# Fitting a minibinder to a TseB-like domain

The surface this binder covers is the edge of a β-sheet and the helices and loops beside it, a mix of hydrophobic and charged side chains. It belongs to the cell wall elongation regulator TseB-like domain-containing protein of Streptococcus equi.

Target sequence: MFYLAIHDQFDKKSRLAEIAKSRAGVISIDHIDCYHGTQSYLSLFGKNKAGNTIIVTIEEHSEQLLLSRPSNGISAKEAQEIAYQAGARAIEAVTFGIENRKRIWEVAAQNGYYLIDFKTAKVIKKEVL

Starting minibinder, 63 residues: MTDSEAREAIYRIAVAVVLDPGAEDFLRGDLRASPAEQIRQLLEQTTHPKYRALLEALLREVQ

The two are predicted to dock like this:
């Protein structure tokens, strides 16, 4: 199938890294978060030559690109603290994503998961297991 | 200017905008759109006069 042959040859993480390096000037990649909510997103956390951190996000299906400044919202550590105060215990992962057109942190804990608004620091959703 | 050169210039401006504290800190783009449409999308999201002037000049180059 011609369409599948073109797109199946593409590694989504490798493509994101190429975009980050060639177009966003990223010279070092910290990590890539994989968020699976209503839609799936890959978010690359990287630094440019000047030491500025940028988040490069792509929606896996549509390949919509989002560029974000990490300092414009809360950190992963702050999201963990907020989730803990909201009831999270034994936190296992903190993942950057997009849900309801908002940037969010997903805090996965042994007892459930918590969505924290990146910009406002509000608990958007919690699901206790 | 080629489509490839235009797309590179567009993305360099977009990154500069996001990294400039005095400008927009979030930008959304459609990687599949033509260069002209990508520039128009950025103009809708960008209020800073410096970056608007750069985008407008680039739009004239690609049309």
């Amino acid at each position: 199938m011609f369409y599948l042959a073109i797109h199946d040859q593409f590694d989504k993480k490798s493509r994101l890294a190429e975009i980050a390096k060639s177009r966003a000037g990223v010279i070092s990649i910290d990590h890539i978060d994989c968020y699976h909510g209503t839609q799936s997103y890959l978010s690359l956390f990287g630094k440019n030559k000047a030491g500025n951190t940028i988040i490069v996000t792509i929606e896996e299906h549509s390949e919509q690109l989002l560029l974000s400044r990490p300092s414009n919202g809360i950190s992963a550590k702050e999201a963990q603290e907020i989730a803990y105060q909201a009831g999270a215990r034994a936190i296992e992962a903190v993942t950057f994503g997009i849900e309801n057109r908002k940037r969010i942190w997903e805090v996965a804990a042994q007892n459930g998961y918590y969505l924290i608004d990146f910009k406002t620091a509000k608990v958007i959703k919690k699901e206790v297991l | 200017m080629t489509d490839s050169e235009a797309r590179e210039a567009i993305y360099r401006i977009a990154v500069a905008v996001v990294l400039d504290p005095g400008a927009e800190d979030f930008l959304r783009g459609d990687l599949r759109a033509s260069p002209a449409e990508q520039i128009r999308q950025l103009l809708e999201q960008t209020t800073h006069p410096k970056y608007r002037a750069l985008l407008e000049a680039l739009l004239r180059e690609v049309q």

All structures and outcomes here are computational predictions, untested by experiment. Each mutant changes the binder and is compared with the working design, the best sequence up to that point.

## The binder's first helix

Problem: What does p.Ser4Glu do near the start of the helix?

Solution: It is predicted to boost binding greatly, and the mutant becomes the working design. The starting binder cannot be placed on the target with confidence, whereas this one can. Glu4 only grazes target Arg23, so charge attraction may contribute, but the contacts do not explain so large a gain.

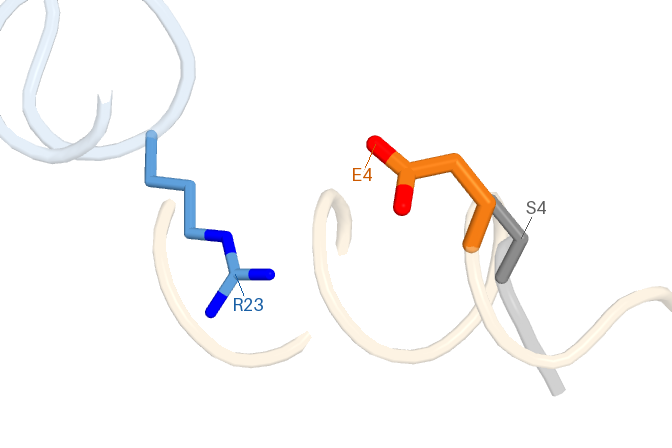
The p.Ser4Glu site, with the old side chain in gray, the new one in orange and target Arg23 in blue. Throughout, dashed lines are the polar contacts of just the one model drawn; only those that persist from model to model count as bonds in the text.

Problem: How does p.Val18Tyr fare farther along the helix?

Solution: The predicted effect is strongly negative, so Val18 stays. Valine nestles against target Leu67, Ser68 and Arg69, and its backbone hydrogen-bonds to that arginine. With tyrosine, the binder has no reliable placement, suggesting that the ring is too large.

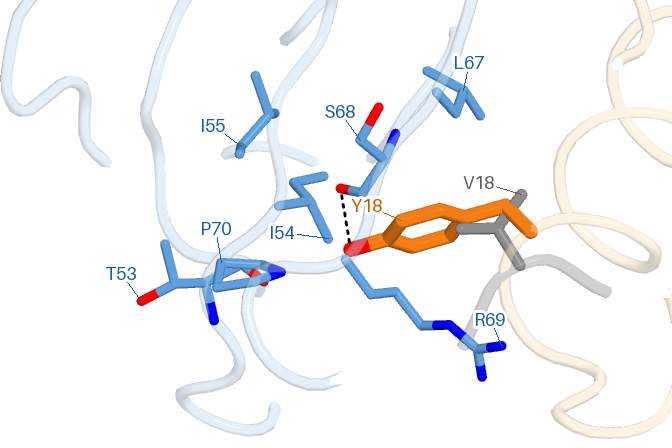
The p.Val18Tyr site with target Ile54, Leu67, Ser68 and Arg69.

## The paired strands

Problem: What happens with p.Gly29Asp in the binder's strand?

Solution: It is predicted to be highly deleterious and is dropped. Gly29 pairs its backbone with that of target Leu65, but the mutant has no dependable binding geometry. A charge beside leucine may be costly, and aspartate is also a poor strand former.

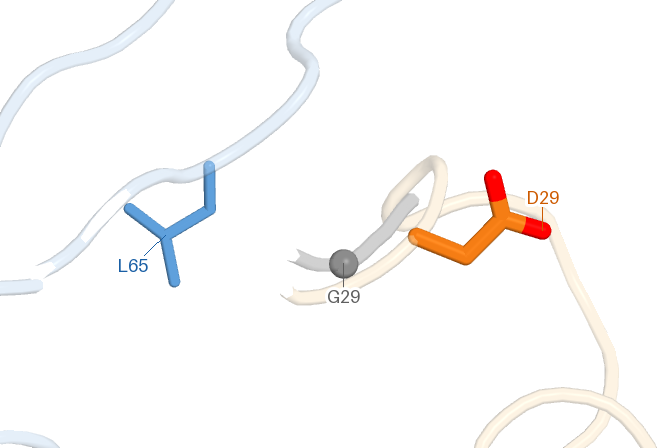
The p.Gly29Asp site with target Leu65.

Problem: What about p.Gly29Tyr at the same position?

Solution: This mutation is predicted to be very beneficial and joins the working design. Tyr29 keeps the backbone hydrogen bond and lays its ring against target Leu65, plausibly burying hydrophobic surface. Elsewhere, binder Tyr11 gains contact with target Ile19, and binder Leu19 with target Ile54.

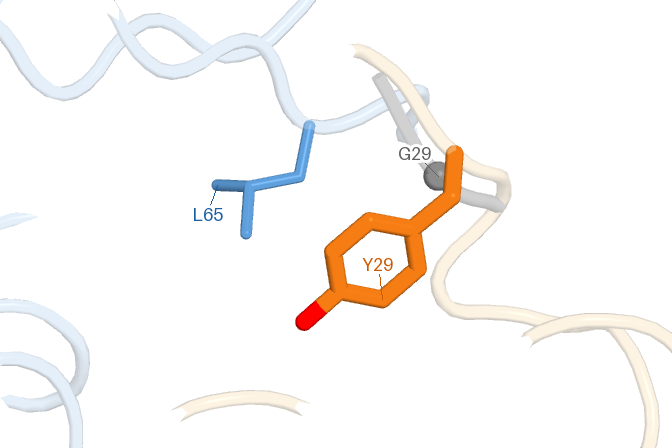
A view of p.Gly29Tyr and target Leu65.

## Around the helix and strand

Problem: How does p.Leu19Phe affect the far end of the helix?

Solution: It is predicted to diminish binding sharply, and Leu19 is retained. Leucine rests on target Asn52 and Ile54. Phenylalanine also reaches target Thr53 and Arg69, with a hydrogen bond from its backbone to the latter. These added contacts do not explain the loss, though the rigid ring may fit awkwardly.

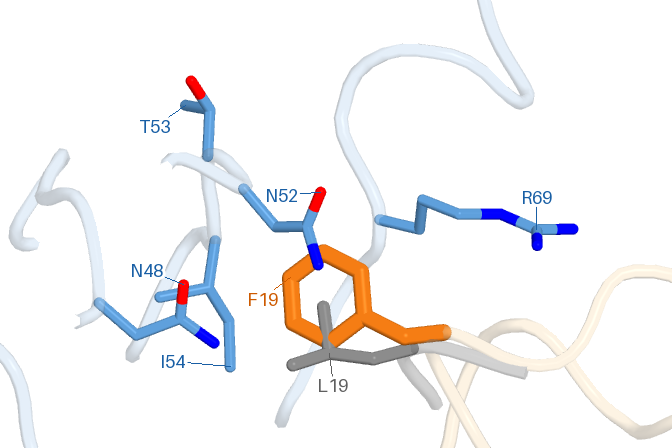
The p.Leu19Phe site with target Asn52, Thr53, Ile54 and Arg69.

Problem: Back on the strand, what follows from p.Arg28Met?

Solution: The mutation is predicted to be very harmful and is discarded. Both side chains lie against target Gln64 and Leu66, but only arginine hydrogen-bonds to the backbone of target Arg101. Binder Asp25 also loses its backbone bond to target Arg103. These bonds seem to outweigh any repulsion between binder Arg28 and target Arg101.

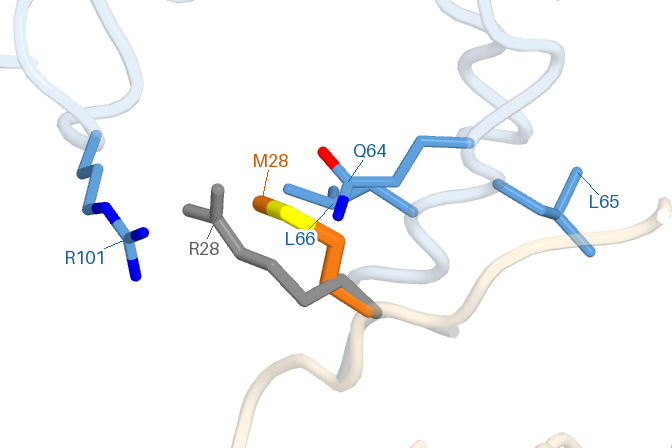
A view of p.Arg28Met and target Gln64, Leu66 and Arg101.

Problem: What does p.Tyr11Glu do in the middle of the helix?

Solution: It is predicted to be neutral, leaving the working design unchanged. Tyrosine contacts target Ile19, Arg23 and Leu65, while glutamate keeps only the arginine. Binder Asp30 gains a hydrogen bond to target Gln64. Either that compensates or the ring contributes little.

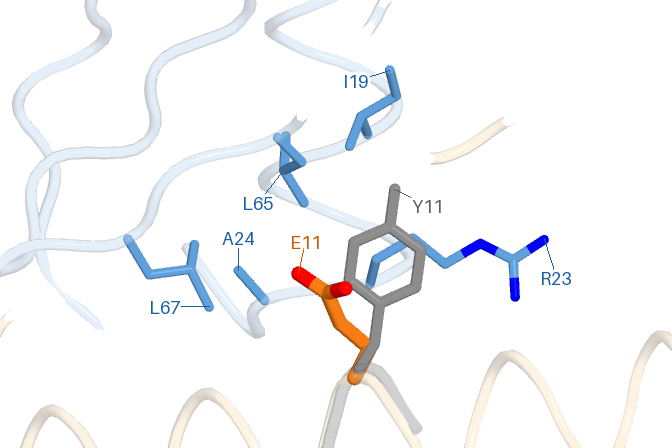
The p.Tyr11Glu site with target Ile19, Arg23 and Leu65.

Problem: In the loop before the strand, how does p.Asp25Leu fare?

Solution: Its predicted effect is large and negative, so Asp25 remains. Aspartate forms salt bridges with target Arg103 and Lys119 and a hydrogen bond with target Asn72, while its backbone bonds to target Arg69 and Arg103. Leucine merely brushes the surface, and binder Asp20 and Arg28 lose hydrogen bonds too. This positive patch appears to need a negative partner.

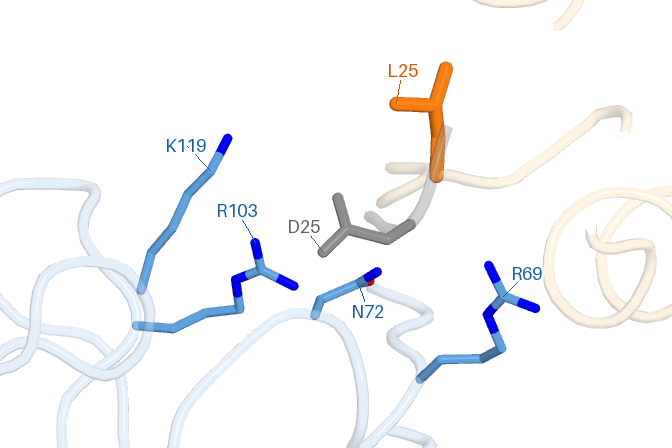
A view of p.Asp25Leu and target Arg69, Asn72, Arg103 and Lys119.

## The helix face

Problem: What is the effect of p.Tyr11Gly?

Solution: It is predicted to be helpful and is carried forward. Glycine gives up the ring's packing and hardly reaches target Arg23. Binder Arg7 now meets that arginine and binder Leu31 meets target Ile19, although binder Asp20 and Asp25 lose their backbone bonds to target Arg69. Removing the side chain may let the binder settle differently, but the contacts leave the cause uncertain.

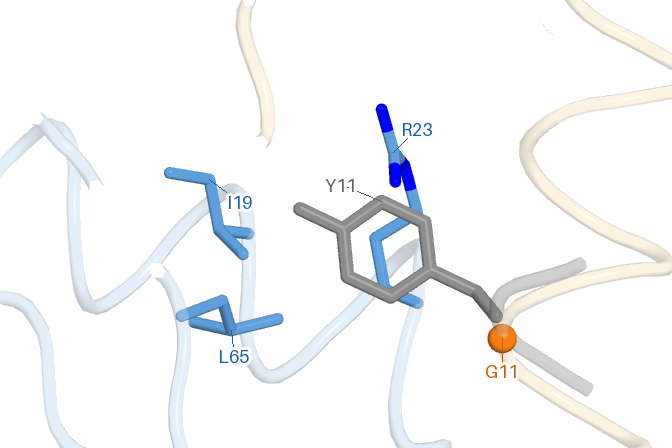
The p.Tyr11Gly site with target Ile19, Arg23 and Leu65.

Problem: How does the interface respond to p.Val18Ala?

Solution: The mutation is predicted to diminish binding and is not kept. Alanine preserves the backbone bond to target Arg69 and the contact with target Leu67, but loses valine's packing against target Ser68 and Arg69. A methyl group is probably too small to fill the space.

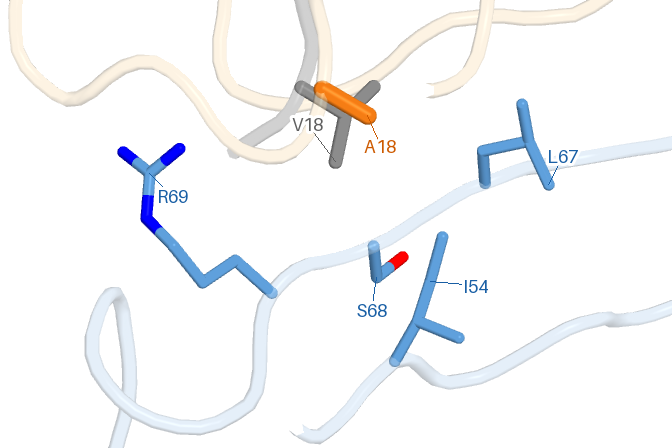
A view of p.Val18Ala and target Leu67, Ser68 and Arg69.

Problem: And how does it respond to p.Val18Lys?

Solution: This one is predicted to be strongly deleterious, so valine stays. Lysine gains a hydrogen bond to target Asn72 but brings its positive charge near target Arg103, and binder Asp25 stops packing against that asparagine. Repulsion and crowding are plausible causes.

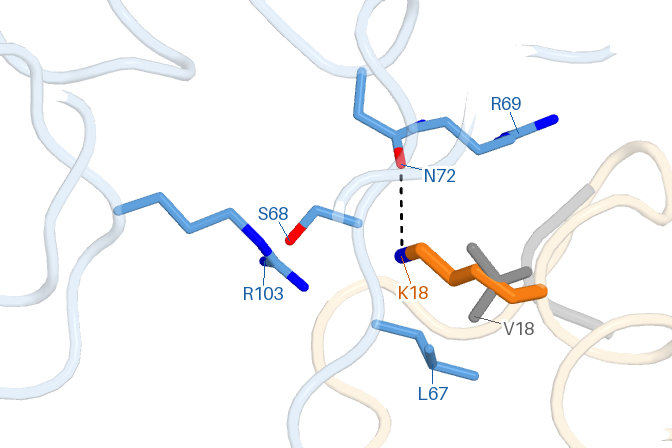
The p.Val18Lys site with target Leu67, Arg69, Asn72 and Arg103.

Problem: Earlier in the helix, what comes of p.Arg7Trp?

Solution: The predicted effect is negative, and Arg7 is retained. Arginine lies against target Arg23 despite their like charges, whereas tryptophan makes only glancing contact. Binder Arg32 also loses its hydrogen bond to target His61 and its salt bridge to target Glu63, so part of the cost may arise there.

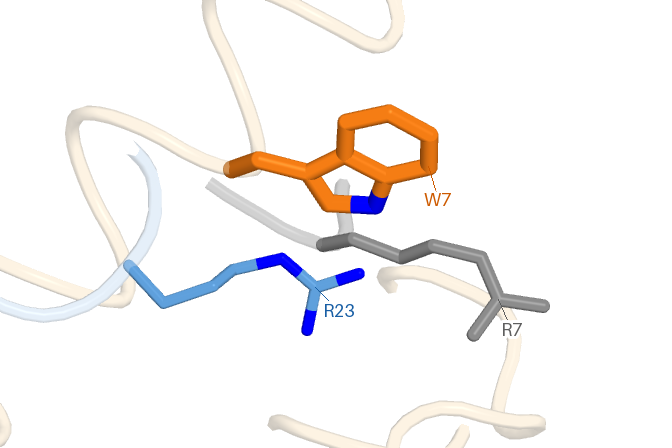
A view of p.Arg7Trp and target Arg23.

## The sheet edge and its flanks

Problem: What does p.Tyr29Val do to the strand?

Solution: It is predicted to be harmful, and Tyr29 stays. Valine maintains backbone pairing with target Leu65 but loses the side-chain packing. Since valine suits strands well, tyrosine's advantage probably comes from covering that leucine.

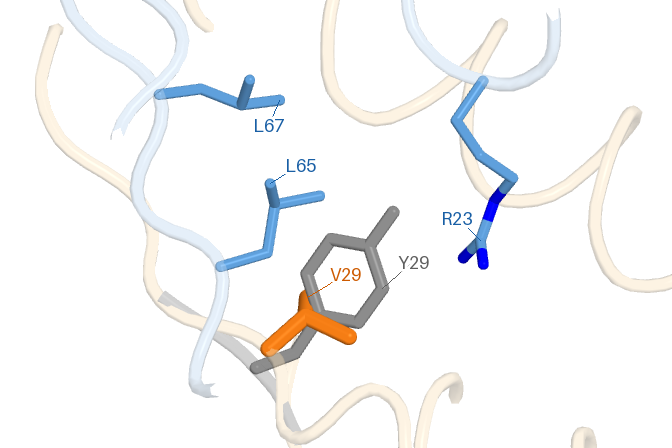
The p.Tyr29Val site with target Arg23, Leu65 and Leu67.

Problem: In the loop after the strand, how does p.Arg32Lys fare?

Solution: It is predicted to be harmless, but offers no gain and is not adopted. Lysine still touches target Glu63, without arginine's salt bridge to it or hydrogen bond to the backbone of target His61. Those bonds seem dispensable here, perhaps offset by new contact between binder Leu31 and target Glu63.

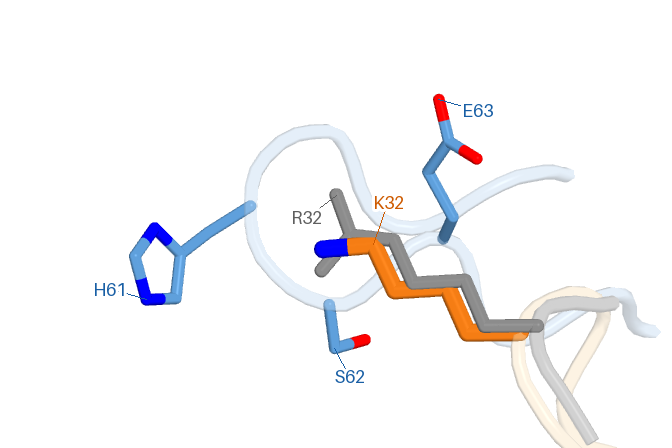
A view of p.Arg32Lys and target His61, Ser62 and Glu63.

Problem: What happens at the helix end with p.Leu19Gln?

Solution: Predicted binding is about the same, so leucine remains. In the current working design, Leu19 leans on target Asn52 and Arg69. Glutamine trades this for a hydrogen bond to the backbone of target Thr53, suggesting that the position need not be hydrophobic.

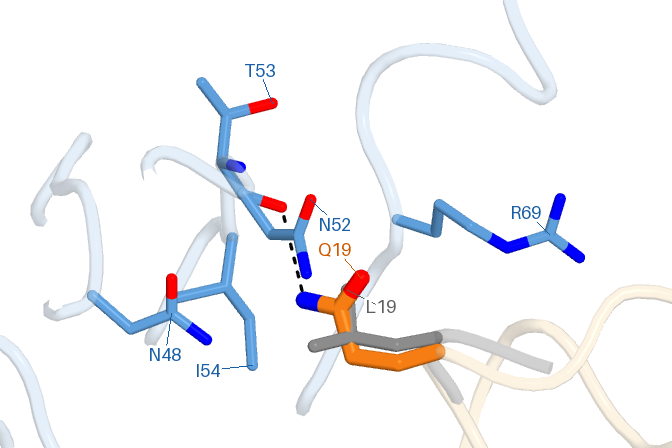
The p.Leu19Gln site with target Asn52, Thr53 and Arg69.

Problem: What does p.Phe26Trp change at the start of the strand?

Solution: It is predicted to be neutral, and Phe26 is kept. Both rings sit against target Leu66 and Arg103, and tryptophan adds target Ser68. Meanwhile, binder Leu31 shifts from target Ile19 to target Ile58 and Glu63. Either aromatic appears adequate.

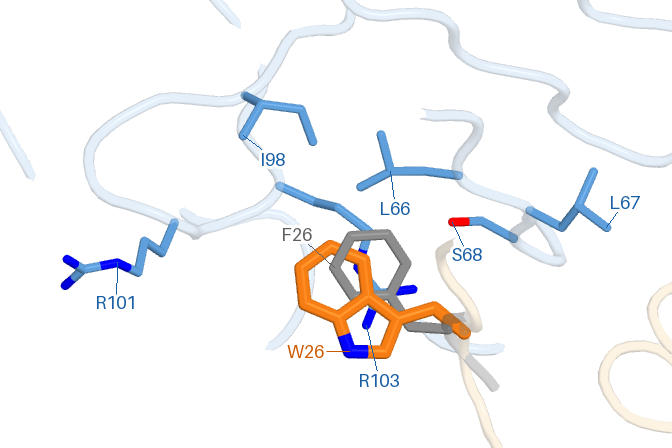
A view of p.Phe26Trp and target Leu66, Ser68 and Arg103.

Problem: How does p.Leu19Tyr compare with the working design?

Solution: It is predicted to be deleterious and is set aside. Tyrosine extends leucine's packing to target Thr53 and Ile54 and hydrogen-bonds to the target backbone from Asn52 to Ile54. As with phenylalanine, the richer contacts do not account for the outcome, and aromatic bulk may be the shared problem.

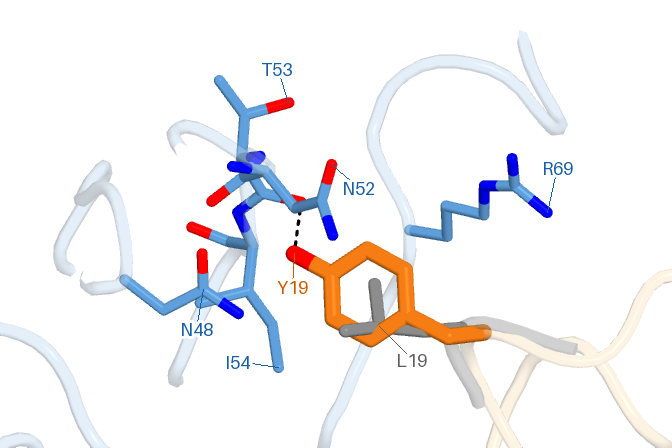
The p.Leu19Tyr site with target Asn52, Thr53, Ile54 and Arg69.

Problem: Just past the strand, what follows from p.Leu31Val?

Solution: The mutation is predicted to diminish binding, so Leu31 stays. Leucine reaches target Ile19 and Leu65 and pairs its backbone with that of target Glu63. Valine simply rests against the glutamate, apparently too short to reach the hydrophobic patch.

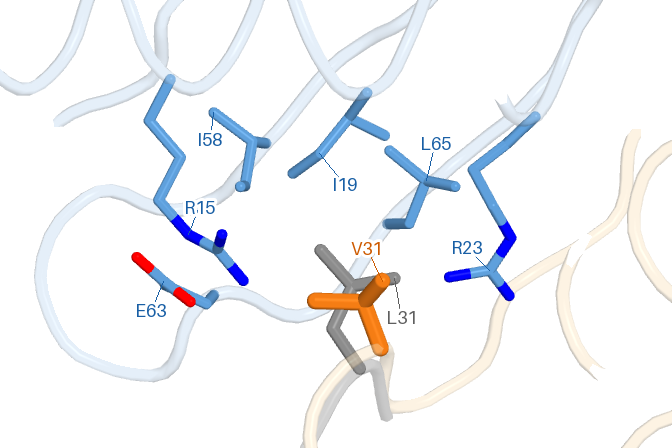
A view of p.Leu31Val and target Ile19, Glu63 and Leu65.

Problem: What does p.Ala14Ile do in the helix?

Solution: The predicted effect is strongly negative, and alanine is retained. Ala14 scarcely meets target Leu67. Isoleucine packs against it, but binder Val18 loses its backbone hydrogen bond to target Arg69. The larger side chain may wedge the helix out of position.

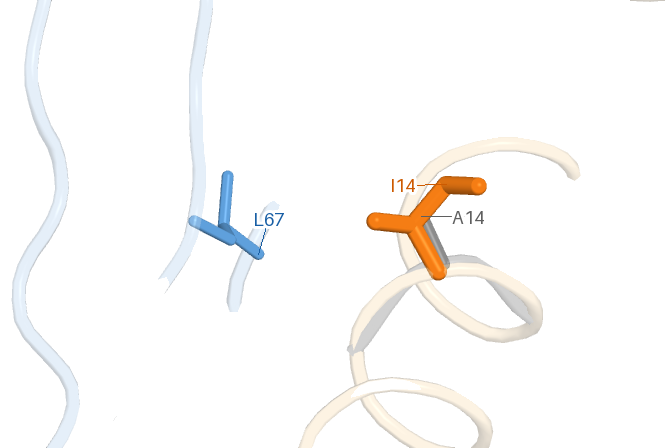
The p.Ala14Ile site with target Leu67.

## The whole interface

The best design combines p.Ser4Glu, p.Tyr11Gly and p.Gly29Tyr. It is predicted to bind far better than the start, with a confidently modelled interface.

Final sequence: MTDEEAREAIGRIAVAVVLDPGAEDFLRYDLRASPAEQIRQLLEQTTHPKYRALLEALLREVQ

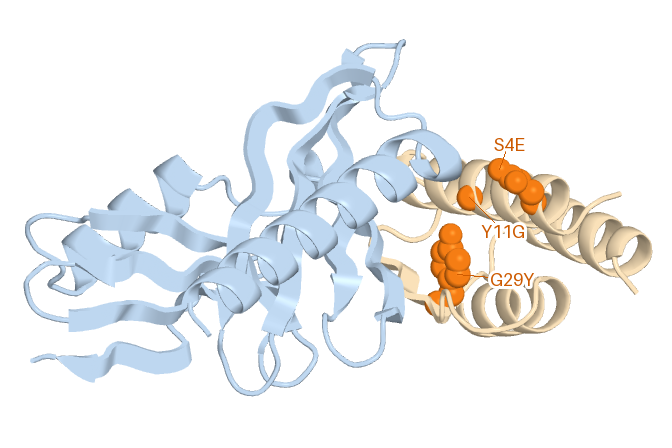
The final complex, with the target in pale blue, the binder in pale orange and side chains that differ from the start as orange spheres.

The predictions favor a binder that extends the target's sheet, pairing the backbones of binder Leu27, Tyr29 and Leu31 with target Leu67, Leu65 and Glu63. Along this stretch of the binder, they prefer tyrosine at 29 and leucine at 31 to cover hydrophobic surface, and accept phenylalanine or tryptophan at 26. They also favor polar anchors: binder Asp25 facing target Arg103 and Lys119, and arginine at binder position 28. Position 32 accepts arginine or lysine.

On the binder's helix, the predictions favor glutamate at 4, arginine over tryptophan at 7, small residues at 11 and 14, valine at 18, and leucine or glutamine at 19. Binder Val15 contacts target Ala24 and Ile54, but its alternatives are untested.

The binder changes they disfavor are aromatic rings at 18 or 19, lysine or alanine at 18, extra bulk at 14, aspartate at 29, valine at 29 or 31, and hydrophobic replacements for Asp25 or Arg28.